The binding site on this STAS domain-containing protein, from an unclassified Synechococcus, poses a problem of mixed chemistry. Its helices expose nonpolar side chains among serine, threonine, lysine and arginine, so a binder must cover a greasy surface without stranding the polar groups around it. All structures and outcomes here are computational predictions, and none has been measured experimentally.

Target sequence: MSSVHVLSPTGILNGESGEALEEQIRTALESTTSPLLVDCSALTFMDSSGFGHLVVALKLARQQQRDLFLCGLSAQLLMVLQLTGTDKVFRMFESRQDCEDSLAATS

Starting binder, a 69-residue minibinder with three helices: MISFFDDESSPKMRYLRKNMPQEEIDLFIKYNSKVLRMLTGDDDDDEMTDDEWKEFDELLDKAMAIVQQ

Each trial is compared with the parent, the best design so far, and its changes are carried forward only where stated. Residues belong to the binder unless marked as the target's.

## Trial 1

The variant p.Phe28Val + p.Asn32Leu + p.Asp61Tyr ranks lower than the starting design. In helix 2, Val28 gives up a marginal contact with target Leu83, and Leu32 still rests against target Thr84 but cannot hydrogen-bond to its backbone. In helix 3, Tyr61 loses the hydrogen bond to target Ser48. The cost cannot be assigned to any one change.

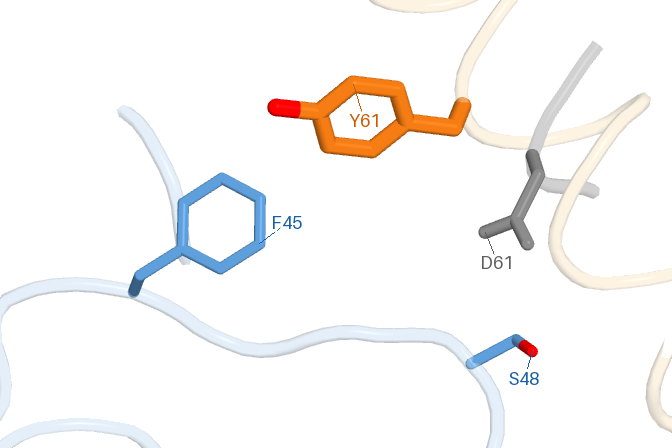
Close-up of p.Asp61Tyr with target Phe45 and Ser48, showing the old side chain in gray, the new in orange and target residues in blue. Only one of the repeated predictions is pictured each time, with dashes for its possible hydrogen bonds; only those that persist from model to model count as bonds in the text.

## Trial 2

With p.Leu39Asn + p.Leu60Ile, predicted affinity decreases. Leu39 in helix 2 lies against target Val55, Leu58 and Val89, with a backbone hydrogen bond to target Arg62; polar Asn39 keeps none of this. Leu60 in helix 3 spans target Ser48, Phe51, Leu83 and Thr84, whereas Ile60 reaches only the serine. The pose shifts, plausibly because both helices lose nonpolar anchorage.

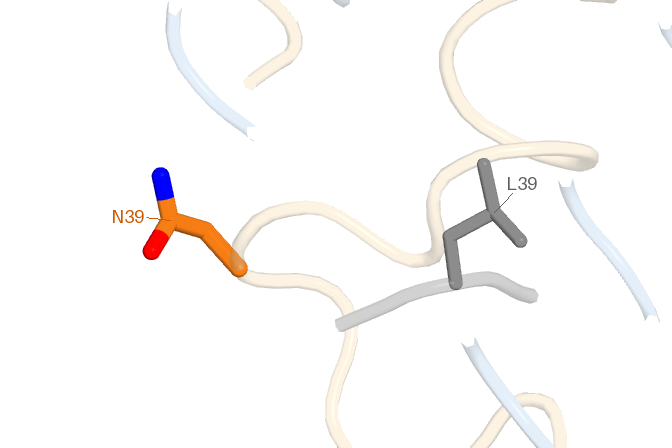
Close-up of p.Leu39Asn, with the old binder laid onto the new pose and no target residue near enough to draw.

## Trial 3

Predicted affinity is lower for p.Asn32Tyr + p.Val35Leu. Both larger helix 2 side chains keep their partners, target Thr84 and Val55 respectively, although Tyr32 lacks the backbone hydrogen bond. Crowding is possible, but the contacts do not demonstrate it.

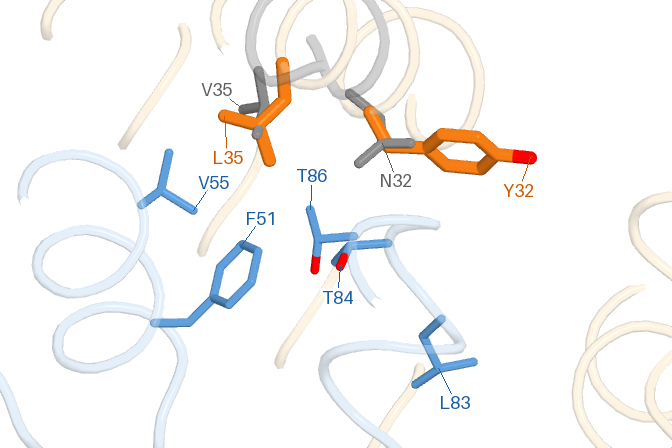
Close-up of p.Asn32Tyr + p.Val35Leu with target Phe51, Val55, Leu83, Thr84 and Thr86.

## Trial 4

The pair p.Glu47Asp + p.Trp53Pro ranks level with the parent. Asp47, in the loop before helix 3, preserves the salt bridge to target Lys59. Pro53 abandons the tryptophan's contacts with target Gly52 and Val55, which suggests that this large ring contributes little.

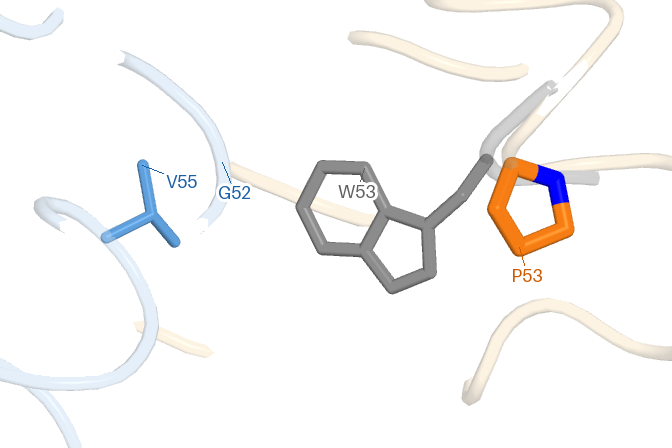
Close-up of p.Trp53Pro with target Gly52 and Val55.

## Trial 5

The combination p.Asn32His + p.Leu36Val + p.Met38Lys ranks far lower. The original helix 2 residues meet target Thr84, Thr86 and Lys59, respectively, but the variant cannot be placed reliably, so its contacts are unknown. Repulsion between Lys38 and target Lys59 is one conjecture.

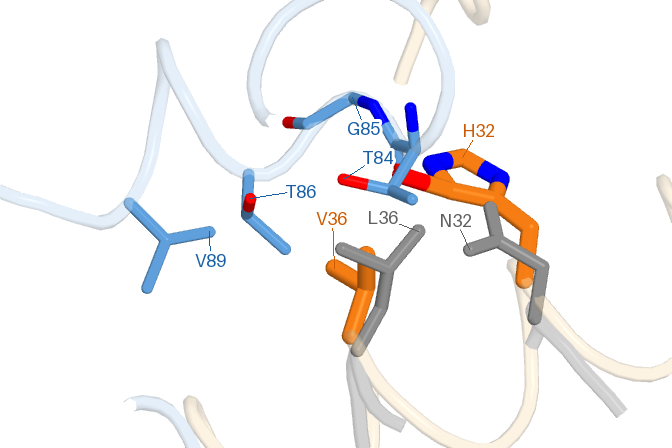
Close-up of p.Asn32His + p.Leu36Val with target Thr84, Gly85, Thr86 and Val89.

## Trial 6

For p.Leu36Asp + p.Met64Phe, predicted affinity decreases sharply. Asp36 loses contact with target Thr86, and Phe64 in helix 3 keeps target Met79 but loses target Val80. The hydrogen bonds from Asn32 and Asp61 also disappear. A carboxylate beside nonpolar surface, or a rigid ring replacing flexible methionine, could be responsible.

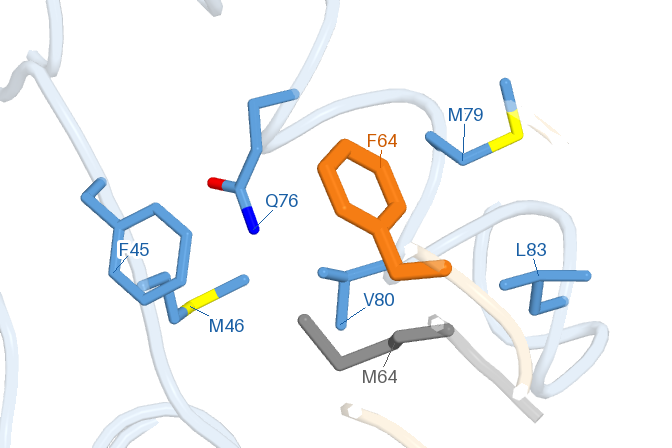
Close-up of p.Met64Phe with target Phe45, Met46, Gln76, Met79, Val80 and Leu83.

## Trial 7

The changes p.Phe4Glu + p.Leu39Ile leave predicted affinity essentially unchanged. Residue 4, in the N-terminal loop, moves from target Lys88 to target Gln82 and Leu83. Ile39 reproduces the leucine's contacts, as asparagine does not, suggesting that this position needs aliphatic bulk more than an exact shape.

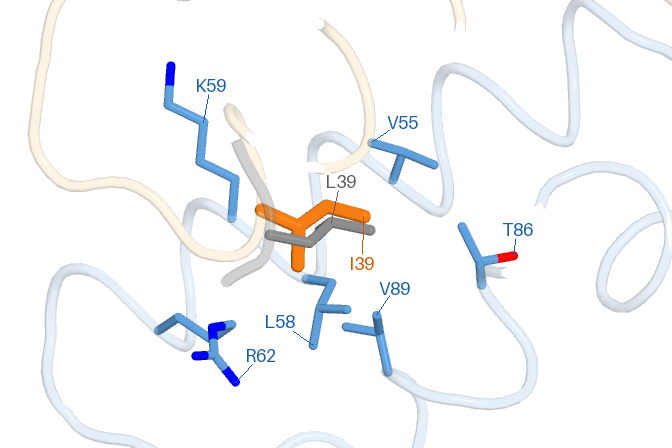
Close-up of p.Leu39Ile with target Val55, Leu58, Lys59, Arg62, Thr86 and Val89.

## Trial 8

With p.Asn32Ser + p.Glu47Asn, the design ranks alongside the parent. Ser32 touches target Thr84 without bonding to its backbone, and neutral Asn47 only grazes target Lys59. Phe28 meanwhile settles against target Leu83. Neither the hydrogen bond nor the salt bridge appears essential.

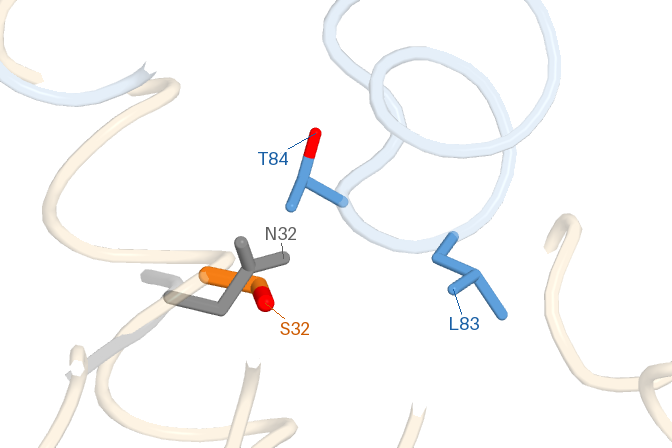
Close-up of p.Asn32Ser with target Leu83 and Thr84.

## Trial 9

Predicted affinity holds steady for p.Phe4Asn + p.Glu47Ala + p.Asp61Gly. Asn4 leaves target Lys88, Ala47 cannot pair with target Lys59, and Gly61 merely brushes target Ser48. Asp57 in helix 3 gains a hydrogen bond to that serine, perhaps compensating for the one lost.

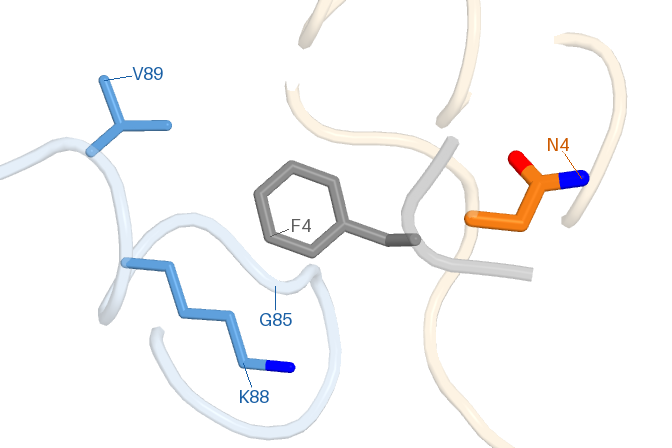
Close-up of p.Phe4Asn with target Gly85, Lys88 and Val89.

## Trial 10

The variant p.Ile2Pro + p.Gln68Ala ranks higher and becomes the parent. Residue 2 has no lasting target contact before or after, and Ala68, at the end of helix 3, gives up the glutamine's contact with target Met79. Elsewhere, Phe28 closes onto target Leu83, and the Asn32 hydrogen bond moves from the backbone of target Thr84 to that of target Leu83. The benefit may be indirect, as neither new side chain explains it.

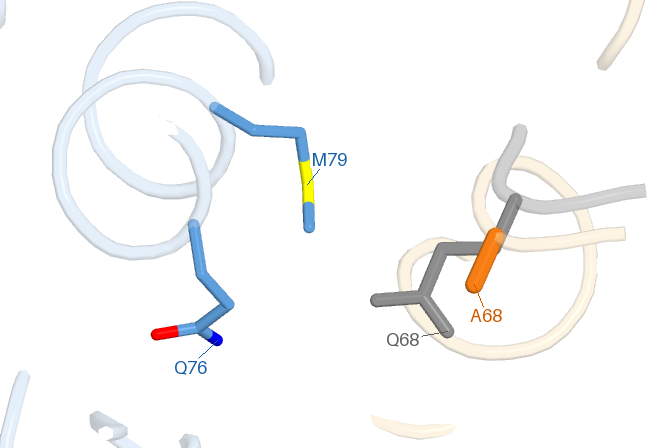
Close-up of p.Gln68Ala with target Gln76 and Met79.

## Trial 11

Predicted affinity decreases with p.Phe4Asn + p.Ala63Phe. Residue 4 still skims target Lys88, and Phe63 in helix 3 engages target Leu83 no more than alanine does. Phe28 and Asn32 both lose their hold on that leucine. Since Asn4 is tolerated in trial 9, the bulk of Phe63 is the likelier cause, though it is not tested alone.

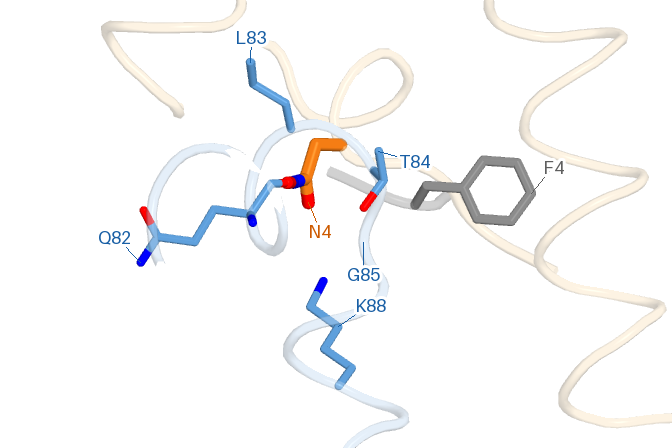
Close-up of p.Phe4Asn with target Gln82, Leu83, Thr84, Gly85 and Lys88.

## Trial 12

The pair p.Leu36Ser + p.Asp44Thr makes little difference to predicted affinity. Ser36 trades contact with target Thr86 for a faint one with target Val89. In the loop after helix 2, Thr44 loses the aspartate's salt bridge to target Lys59 and hydrogen bond to target Gln63. Water competes for such polar groups, which may limit their value.

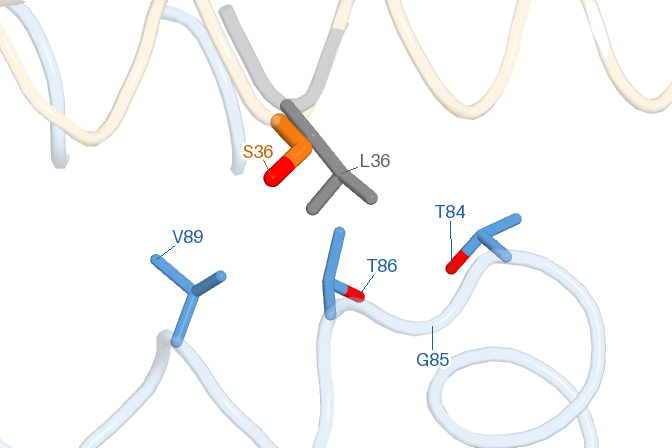
Close-up of p.Leu36Ser with target Thr84, Gly85, Thr86 and Val89.

## Trial 13

With p.Phe5Met + p.Gly41Arg, the ranking hardly moves. These loop positions lose, respectively, a contact with target Leu83 and a glancing one with target Arg62. Phe28 and Asn32 release target Leu83 as in trial 11, so that rearrangement need not carry a penalty.

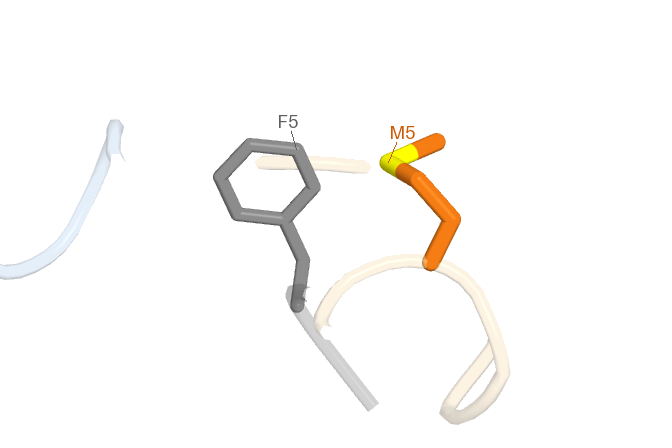
Close-up of p.Phe5Met, with the old binder laid onto the new pose and no target residue within drawing range.

## Trial 14

The combination p.Phe4Gln + p.Asp44Tyr + p.Asp61Tyr ranks lower. Gln4 stays at the fringe of target Lys88, Tyr44 loses target Lys59 and Gln63, and Tyr61 forfeits hydrogen bonding to target Ser48, although Asp57 gains such a bond. Both Tyr61 variants fall behind while the Gly61 variant does not, hinting that the ring is the difficulty.

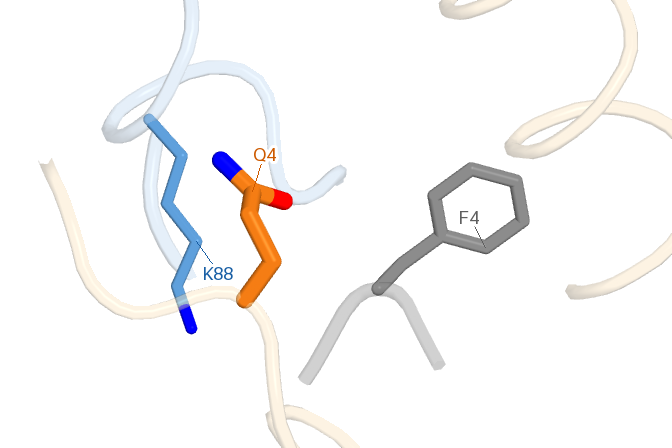
Close-up of p.Phe4Gln with target Lys88, the old binder laid onto the new pose.

## Trial 15

For p.Ser9Gln + p.Lys12Tyr + p.Leu36Val, predicted affinity increases, and this design becomes the parent. Loop residue 9 stays off the target. In helix 1, Lys12 touches only target Met79, whereas Tyr12 covers target Met79, Gln82 and Leu83 and hydrogen-bonds to the glutamine. A ring bearing a hydroxyl suits this mixed surface. Val36 moves from target Thr86 to nonpolar target Val89, and Ala63 now sits against target Leu83. Tyr12 offers the clearest explanation, but its share is not isolated.

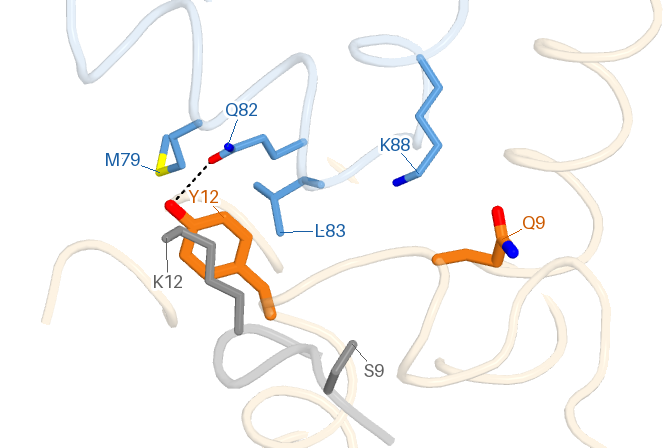
Close-up of p.Lys12Tyr + p.Ser9Gln with target Met79, Gln82, Leu83 and Lys88.

## Trial 16

Predicted affinity is much lower for p.Ala63Ile + p.Met64Val. Ile63 still meets target Leu83, but short Val64 scarcely reaches target Met79, Val80 and Leu83, which methionine covers. Tyr12 also loses its packing against target Met79 and Gln82. Added bulk at 63 and lost reach at 64 may together loosen this patch.

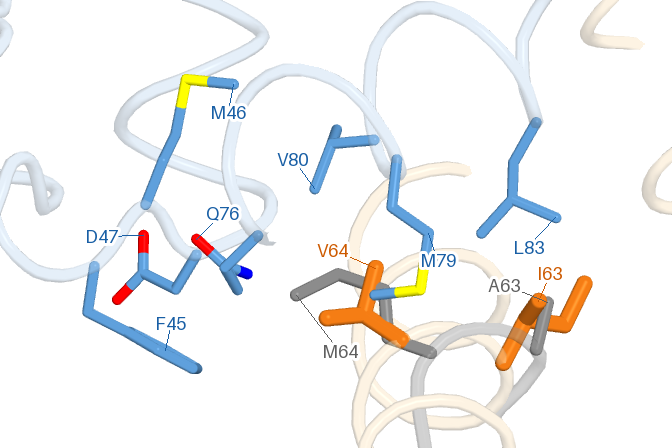
Close-up of p.Met64Val + p.Ala63Ile with target Phe45, Gln76, Met79, Val80 and Leu83.

## Trial 17

The variant p.Pro2Leu + p.Asn32Leu + p.Val36Ile ranks on a par with the parent. Residue 2 remains away from the interface, and Ile36 switches from target Val89 to target Thr86. Leu32 stays against target Thr84 without bonding to the backbone of target Leu83, further evidence that a hydrogen bond here is optional.

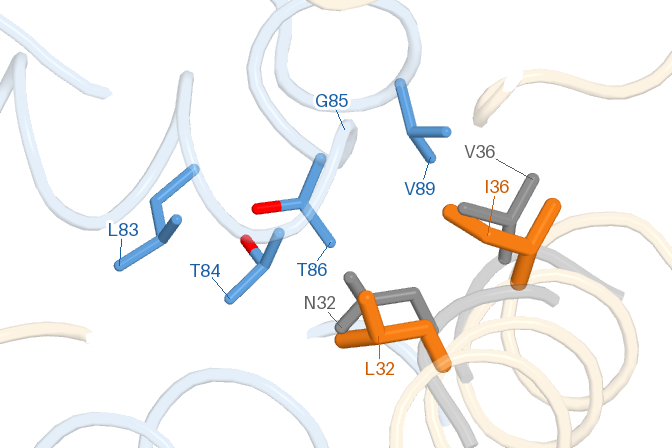
Close-up of p.Val36Ile + p.Asn32Leu with target Leu83, Thr84, Gly85, Thr86 and Val89.

## Trial 18

With p.Val35Lys + p.Val36Ser + p.Glu47Ile, predicted affinity is lower. Lys35 keeps target Val55 and adds target Phe51, but brings a charge to nonpolar surroundings. Ser36 loses target Val89, and Ile47 loses the salt bridge to target Lys59. Earlier parents tolerate both Ser36 and loss of that bridge, so suspicion falls mainly on Lys35.

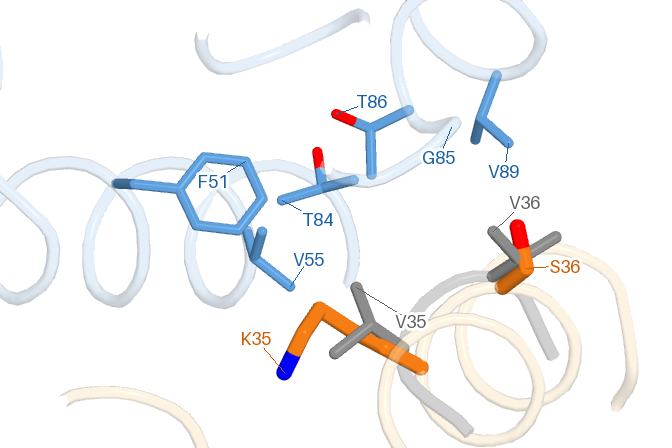
Close-up of p.Val35Lys + p.Val36Ser with target Phe51, Val55, Thr84, Thr86 and Val89.

## Trial 19

The changes p.Met64Ile + p.Val67Leu leave predicted affinity much as it is. Ile64 keeps target Val80 and exchanges target Met79 and Leu83 for target Phe45 and Asp47. Leu67 moves from target Met79 to target Leu83, which Leu60 and Ala63 release. Helix 3 seems to accept a redistribution of its aliphatic contacts.

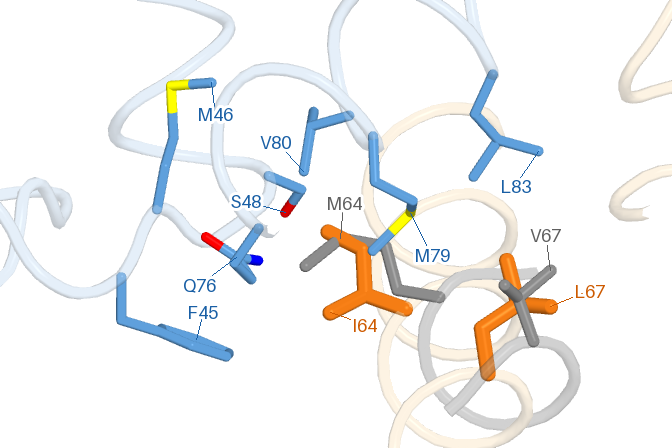
Close-up of p.Met64Ile + p.Val67Leu with target Phe45, Gln76, Met79, Val80 and Leu83.

## Final design

The best design overall comes from trial 15 and carries p.Ile2Pro + p.Ser9Gln + p.Lys12Tyr + p.Leu36Val + p.Gln68Ala. It ranks far higher than the start, and its interface is predicted with confidence.

Final sequence: MPSFFDDEQSPYMRYLRKNMPQEEIDLFIKYNSKVVRMLTGDDDDDEMTDDEWKEFDELLDKAMAIVAQ

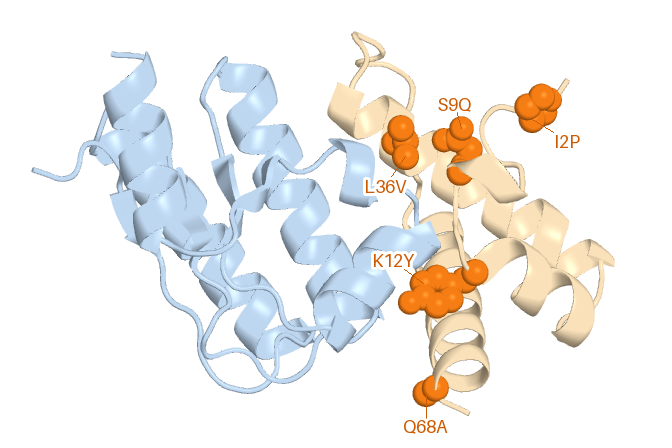
The whole final complex, with the target in pale blue, the binder in pale orange and side chains that differ from the start as orange spheres.

The predictions favor nonpolar coverage of two target patches, although every trial combines changes and each positional preference is therefore an inference. On target Val55, Leu58 and Val89, they favor leucine or isoleucine at binder position 39, flanked by compact Val35 and Val36. Across target Phe51, Met79, Val80, Leu83 and Thr84, they favor Leu60, methionine or isoleucine at 64, and a small residue at 63, with Phe28, Phe56 and Val67 completing the surface. Tyrosine at 12 adds both a ring and a hydrogen bond at target Gln82.

The salt bridges to target Lys59, the hydrogen bond from Asn32 and the N-terminal loop contacts appear expendable. The predictions argue against a polar residue at 39, a charge at 35, 36 or 38, tyrosine or histidine at 32, bulk at 61 or 63, and valine or phenylalanine at 64.